Tuning a minibinder for a Nudix hydrolase

The binder covers a patch of a Nudix hydrolase domain-containing protein from Eubacteriales, where a charged helix lies beside loops bearing polar side chains and an exposed leucine. Every outcome here is a prediction, drawn from modeled complexes of the two proteins rather than from measurements.

Target: MGYILDLRKTLGSRPFIMAGAGVLLINEKNEILLGKRTDNGCWDYPAGSMELGESFEECARREVLEETGLLCGKLEFFMDLSGKDTLYKYPNGDQVYLAVILYICRDFSGDMKVQENEVITQKFFALDALPENSDPLGLGLLEKVREHIKNKH

Starting binder, 80 residues: MRLYFKYLTEKVKSKAILRFVRALKRLLKRAEKRGEDVDEAYKDLLDNARIFARANPAMGKYDVKIIRKGDTITIELKEK

Predicted starting complex, target first:
Amino acid sequence: MGYILDLRKTLGSRPFIMAGAGVLLINEKNEILLGKRTDNGCWDYPAGSMELGESFEECARREVLEETGLLCGKLEFFMDLSGKDTLYKYPNGDQVYLAVILYICRDFSGDMKVQENEVITQKFFALDALPENSDPLGLGLLEKVREHIKNKH
Amino acid sequence: MRLYFKYLTEKVKSKAILRFVRALKRLLKRAEKRGEDVDEAYKDLLDNARIFARANPAMGKYDVKIIRKGDTITIELKEK
Repeated sequence: MGYILDLRKTLGSRPFIMAGAGVLLINEKNEILLGKRTDNGCWDYPAGSMELGESFEECARREVLEETGLLCGKLEFFMDLSGKDTLYKYPNGDQVYLAVILYICRDFSGDMKVQENEVITQKFFALDALPENSDPLGLGLLEKVREHIKNKH
Repeated sequence: MRLYFKYLTEKVKSKAILRFVRALKRLLKRAEKRGEDVDEAYKDLLDNARIFARANPAMGKYDVKIIRKGDTITIELKEK
């Protein structure tokens, strides 16, 4: 039972600012790990809200472990995501504005497993062959990842 | 920077814990190969261990110690 779920019991569906973190897991073939979500069928990177007392890096590592079964090595800051364009509406009507840090992680290890209540399946996708339903906010985040990887050549 | 991974108990029977130890060893070995800063690698290791322990009830049967002496990191698991 997470902090955000407890808070939602008080707020109902009203929007609030959700602090969180996510990780763009990139393998040696420059493929990104995405999971297909049970609630909306969208392909998404591991991410979620902070628990009380967590740092952004702790949140990121926990969300990856929970959703994928993987442990992360070094986390590289990639970008922050905040502001008016971050309104996300869950299928149940709940609303959040995001205040999140996104990391890139190229060094991870473990036996992959899905978080069965939240993720149907997981797959690595080439950054130039991303699935169609993989941009839930309409912000082109995975395209920015592709440009970032190319510019490090 | 040099990292030495030393695993002091070989009788752990939990598959989840064995997979966790294997994953940490791989991360540390790759960090050592890249010449990663030892303070950063140690912090990442502590974070990973804490998060894994919260997620896996089997860890409650063990006292987990992660010990750093210079460039050597040792993970010790002892049944309570």

The binder's first helix lies across the target's L71 and D107 to D111, while its second faces target E57 to L65. Each step changes the incumbent, the best design so far.

Q: Binder A23 rests on target S109, which R26 grazes, and R30 bonds to target D107 and the F108 backbone. What do A23V, R26K and R30L do?

A: Predicted affinity is far lower, and the model finds no reliable placement. Leucine cannot make arginine's polar bonds, a plausible cause.

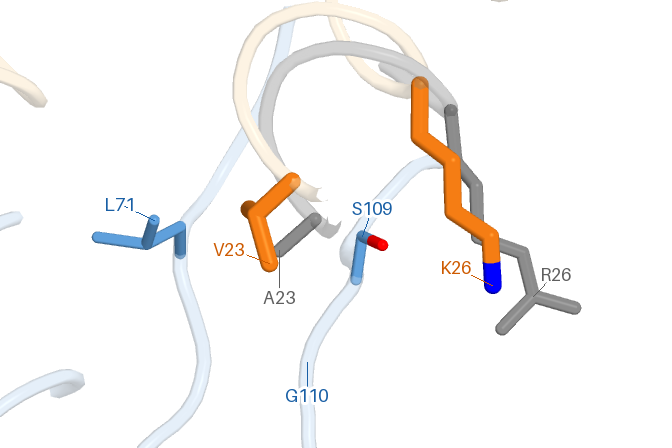
A23V and R26K near target L71, S109 and G110, with old side chains gray, new ones orange and target residues blue. The close-ups each come from a single predicted structure, whose polar contacts are dashed; the text follows the consensus of the predictions, so the two can differ.

Q: Binder R19 forms a salt bridge with target D111, and A23 touches target S109. How do R19N and A23R fare?

A: They are expected to hurt. N19 loses contact, while R23 reaches target G69, L71 and G110. Binder L24 and N48 leave target L71, suggesting that the long arginine disturbs nearby packing.

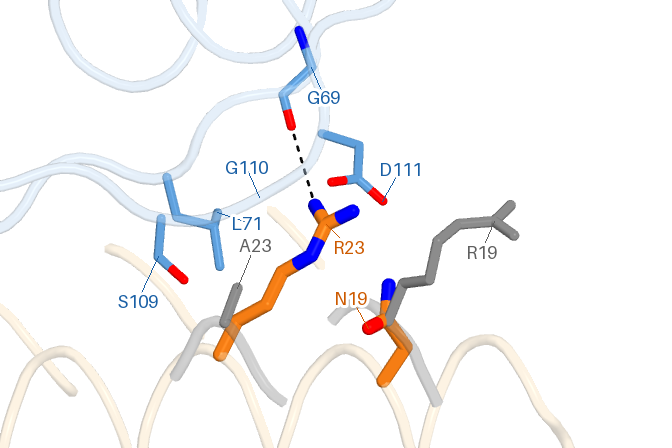
A23R and R19N with target G69, L71 and S109 to D111.

Q: Binder R34 pairs with target D107, and D47 with target R61. What follows from R34Y and D47N?

A: The variant is inferior by the score. Y34 only grazes target E28, and N47 target E58 and R61. Losing both salt bridges probably explains it.

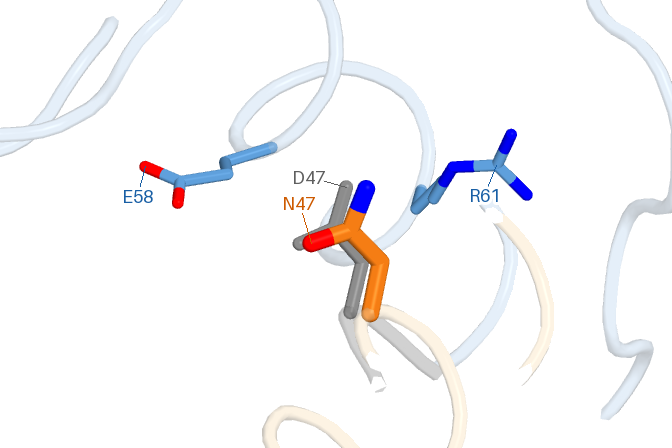
D47N with target E58 and R61.

Q: Binder F20 sits on target L71, and R50 pairs with target E58. What about F20L and R50Y?

A: They are expected to reduce affinity sharply. L20 packs on target L65 instead, and Y50 hardly meets E58. Either the lost cover on L71 or the lost charge pair could be responsible.

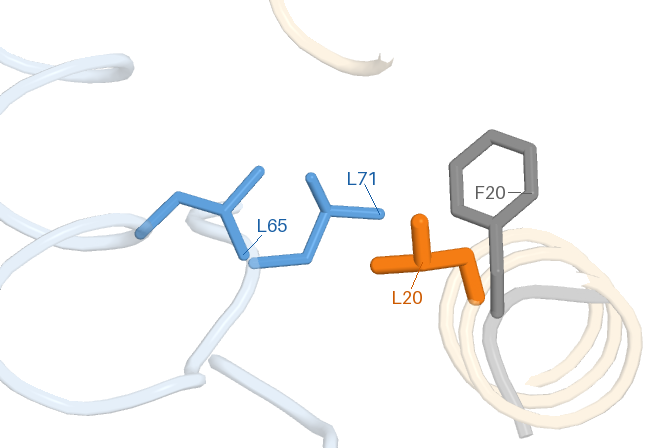
F20L with target L65 and L71.

Q: Binder F20 covers target L71, E40 grazes target K74, and D44 pairs with target R61 near E57. What comes of F20A, E40N and D44H?

A: Predicted affinity is lower. H44 hydrogen-bonds to R61 and packs on K74, but N40 loses contact and A20 scarcely reaches L71. The smaller hydrophobic contact may contribute.

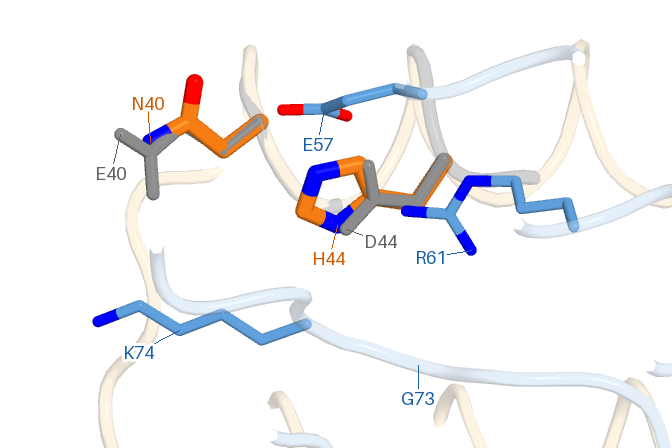
D44H and E40N with target E57, R61, G73 and K74.

Q: With binder F20 on target L71 and D44 on target R61, what happens with F20M and D44K?

A: The result is far inferior by the score, with no dependable binding mode. Lysine would bring positive charge between target R61 and K74, a likely penalty, though the phenylalanine is also gone.

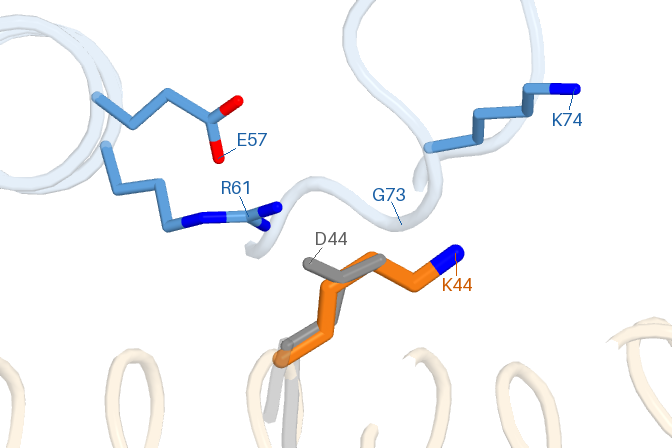
D44K with target E57, R61, G73 and K74.

Q: Binder R26 grazes target S109, R30 holds target D107 and F108, and loop residue E36 touches target K74. What do R26M, R30K and E36P bring?

A: Predicted affinity is about unchanged. M26 packs on S109, K30 keeps only packing on D107, and P36 loses contact. Gains and losses may cancel.

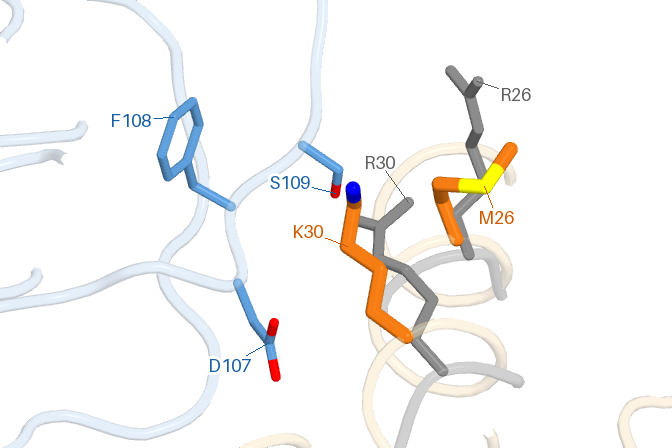
R30K and R26M with target D107, F108 and S109.

Q: Binder R19 pairs with target D111, L24 touches target L71, and I51 lies against target E58, R61 and R62. How do R19Y, L24V and I51D turn out?

A: They are expected to hurt badly, and the complex cannot be modeled confidently. Aspartate would replace hydrophobic packing with a negative charge beside E58, one possible cause.

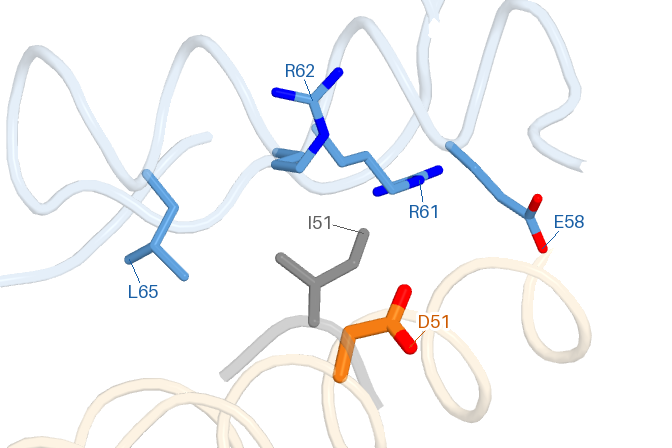
I51D, laid onto the earlier design's pose, with target E58, R61, R62 and L65.

Q: Binder R19 and R30 pair with target D111 and D107, while N48 touches target L71 and hydrogen-bonds to the C72 backbone. What of R19Q, R30Q and N48A?

A: Predicted affinity is much lower, with no trustworthy placement. Removing two charges and a backbone anchor together probably leaves too little to orient the binder.

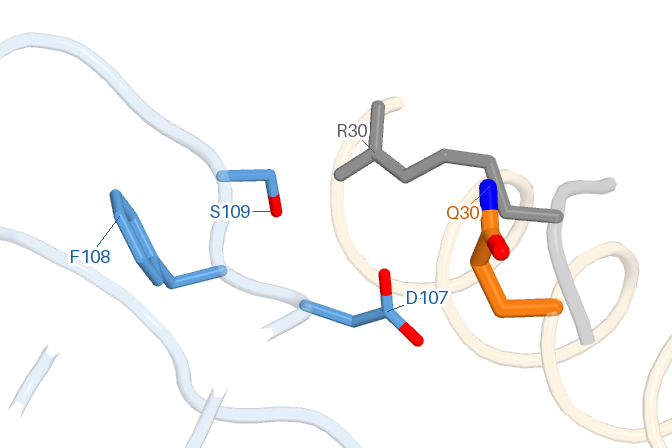
R30Q with target D107, F108 and S109.

Q: Binder L24 and F52 pack on target L71 and L65, and R30 holds target D107. What do L24M, R30H and F52I do?

A: They are expected to reduce affinity greatly, and the binder's position becomes uncertain. Histidine is short and mostly neutral, so it may serve D107 poorly, but the other changes could also matter.

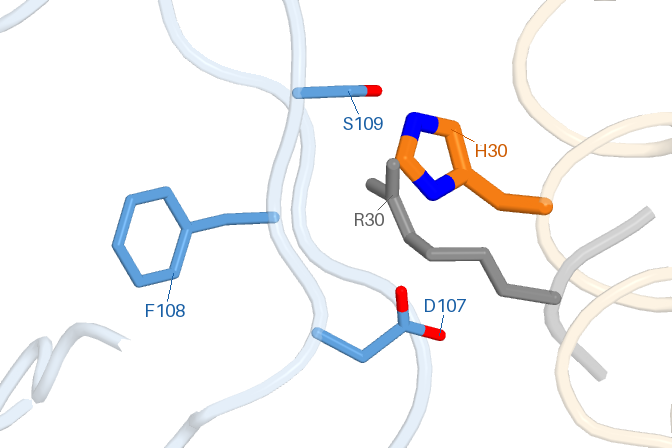
R30H with target D107, F108 and S109.

Q: Binder A23 touches target S109, D47 pairs with target R61, and N48 holds target L71 and C72. How do A23S, D47E and N48T compare?

A: The variant is far inferior by the score and has no convincing placement. Threonine may be too short to reach the C72 backbone, though no change is tested alone.

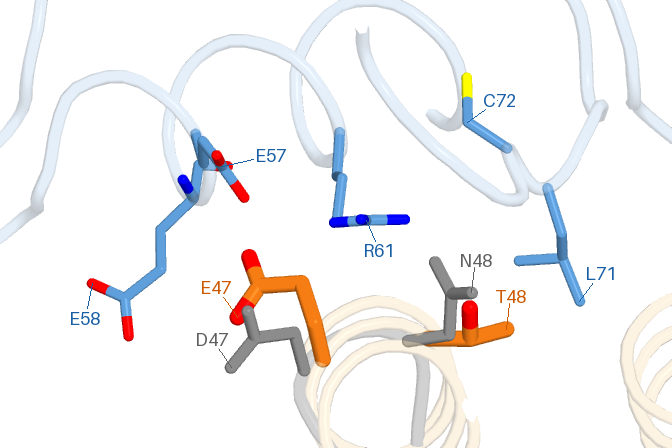
N48T and D47E, laid onto the earlier design's pose, with target E57, E58, R61, L71 and C72.

Q: Binder A23 touches target S109, R30 bonds to target D107 and F108, and D44 pairs with target R61. What results from A23E, R30K and D44I?

A: They are expected to make little difference. E23 hydrogen-bonds to target S109 and G110, K30 keeps the F108 bond, and I44 packs on target R61, G73 and K74. Lost salt bridges and reduced packing on target L71 may offset these gains.

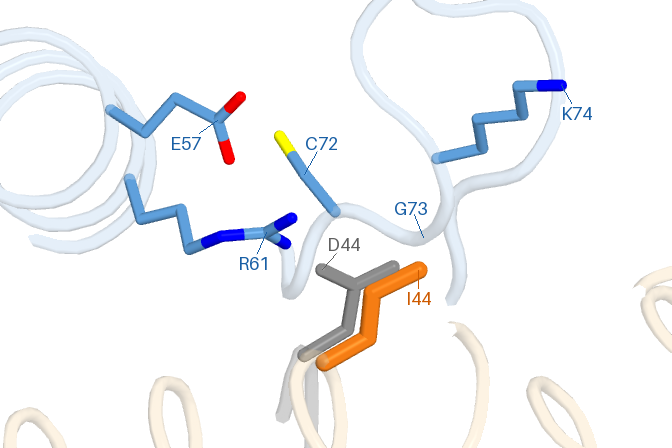
D44I with target E57, R61 and C72 to K74.

Q: Binder L27 nestles between target L71 to G73 and D107 to S109, and E36 touches target K74. What about L27W and E36D?

A: Predicted affinity is far lower. W27 hydrogen-bonds to D107 but packs only on G73, and D36 sits near the like-charged D107. Tryptophan seems too large for this niche.

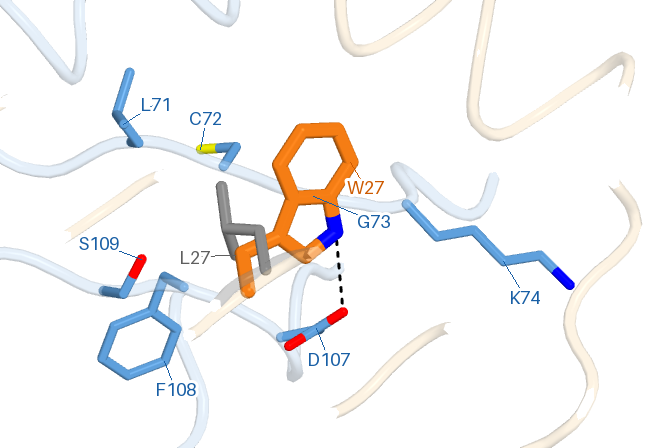
L27W with target L71 to K74 and D107 to S109.

Q: Binder R26 grazes target S109, and D44 pairs with target R61 near E57. What do R26Q and D44I yield?

A: They are expected to enhance affinity, and both enter the incumbent. Q26 packs on S109, and I44 on target R61, G73 and K74. Isoleucine probably suits the hydrocarbon stems of R61 and K74 and avoids repelling E57. It also appeared in a step that made no difference, so the credit stays shared.

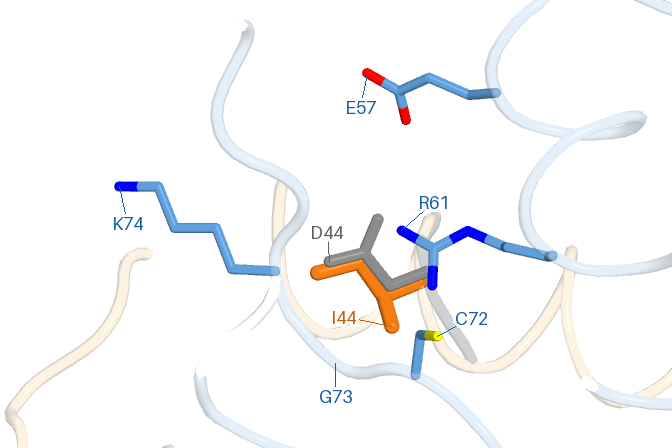
D44I with target E57, R61 and C72 to K74.

Q: Binder A16 has no steady contact, and R34 pairs with target D107. What happens with A16K and R34K?

A: The variant is level with the incumbent by the score. K16 stays clear of the target and K34 keeps the salt bridge, so either positive side chain appears adequate at 34.

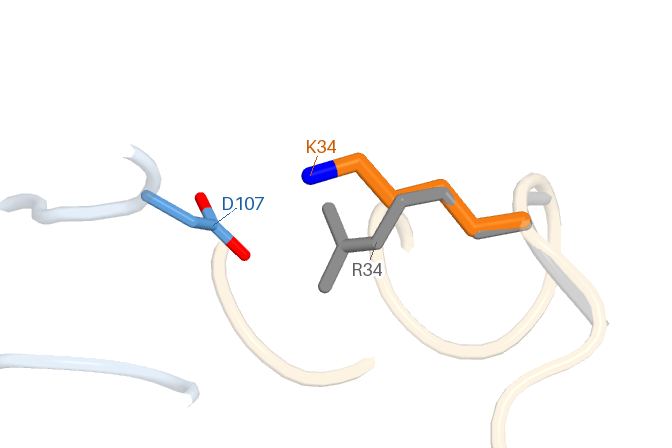
R34K with target D107.

Q: Binder E10 has no steady contact, E36 now only grazes target K74, and D47 lies near target E57 and E58, no longer paired with R61. What do E10K, E36Y and D47E do?

A: Predicted affinity is higher, and all three are carried forward. Y36 packs on and hydrogen-bonds to target D107 and K74, the latter through its backbone. The longer E47 restores the R61 salt bridge, while K10 stays clear. The new contacts plausibly outweigh binder R19 losing its salt bridge to target D111.

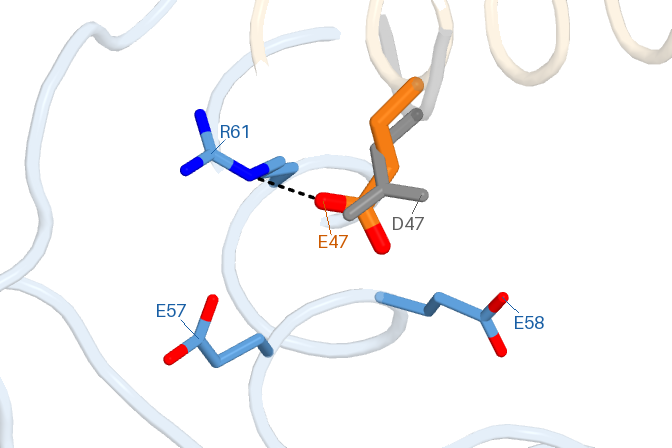
D47E with target E57, E58 and R61.

Q: Binder R34 now pairs with target E28 and D107, I51 packs on target R61 and R62, and F52 on target L65. How do R34K, I51V and F52A fare?

A: They are expected neither to help nor to hurt. K34 keeps D107, V51 keeps its packing and adds target E58, and A52 hardly touches L65. Binder F20 now reaches L65, perhaps compensating.

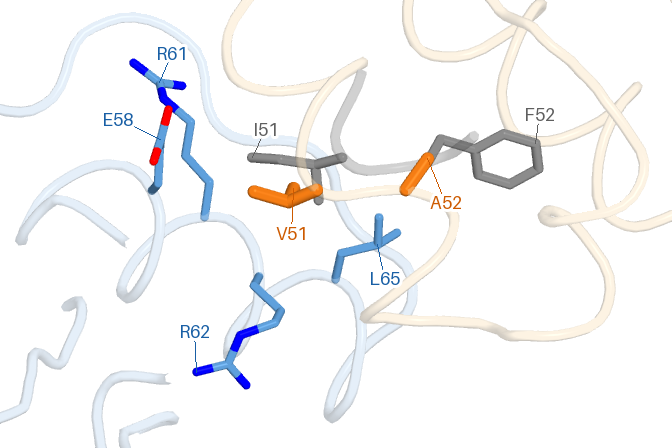
I51V and F52A with target E58, R61, R62 and L65.

Q: Binder V21 has no steady contact, R34 holds target E28 and D107, and F52 touches target L65. What about V21L, R34K and F52A?

A: The design is inferior by the score. K34 and A52 behave as before, and L21 stays off the target. Binder R30 and Y36 lose packing on D107, so the larger leucine may act indirectly, but the contacts do not settle this.

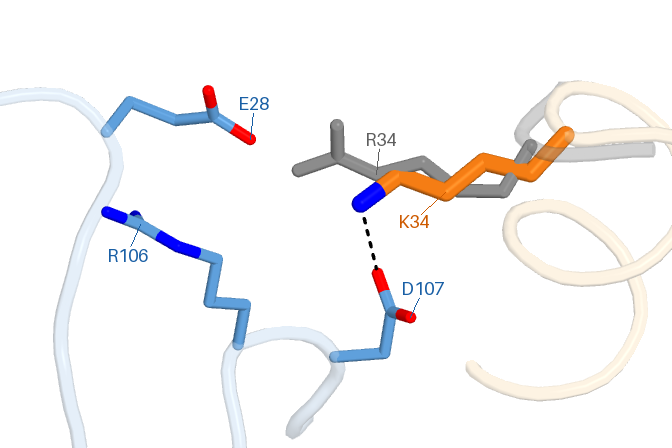
R34K with target E28, R106 and D107.

Q: Binder R22 grazes target D111, F52 touches target L65, and A55 has no steady contact. What follows from R22K, F52A and A55S?

A: Predicted affinity stays about the same. K22 pairs with D111, S55 brushes target R62 and E66, and A52 largely releases L65. These edge contacts appear exchangeable.

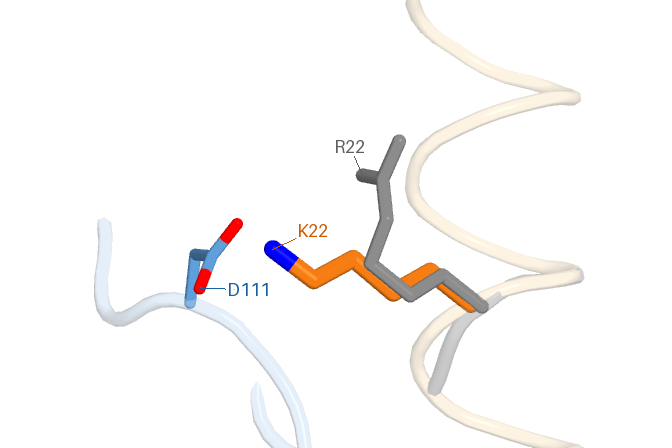
R22K with target D111.

The best design overall carries E10K, R26Q, E36Y, D44I and D47E. Its predicted affinity is far higher than the start's, and its interface is modeled confidently.

Final binder: MRLYFKYLTKKVKSKAILRFVRALKQLLKRAEKRGYDVDEAYKILLENARIFARANPAMGKYDVKIIRKGDTITIELKEK

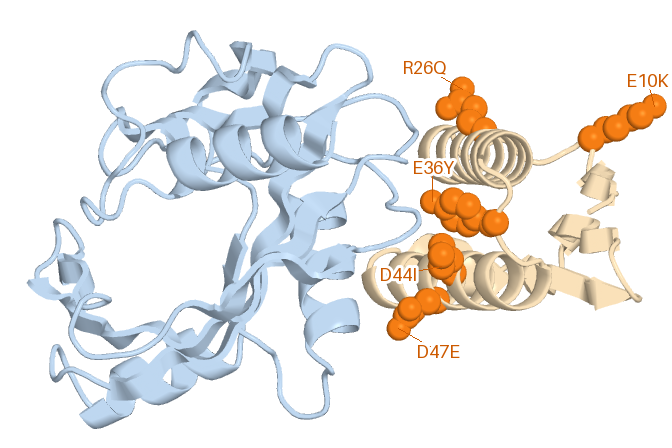
The final complex, with the target pale blue, the binder pale orange and side chains that differ from the start as orange spheres.

The predictions favor hydrophobic cover for target L71 from binder F20, L24 and L27, with N48 bonding to the target's C72 backbone. They favor long positive side chains at binder 30 and 34 facing target D107, and tyrosine at 36 spanning target K74 and D107. Along the target's helix, they favor isoleucine at binder 44, glutamate at 47 for target R61, arginine at 50 for target E58, and a branched hydrophobe at 51. Glutamine suits binder 26, while 52 can be small.

Designs fare poorly in the predictions when they include tryptophan at binder 27, lysine at 44, aspartate at 51, an uncharged residue at 30 or 34, or a replacement for F20, L24 or N48. Since changes always come in groups, each of these preferences remains an inference.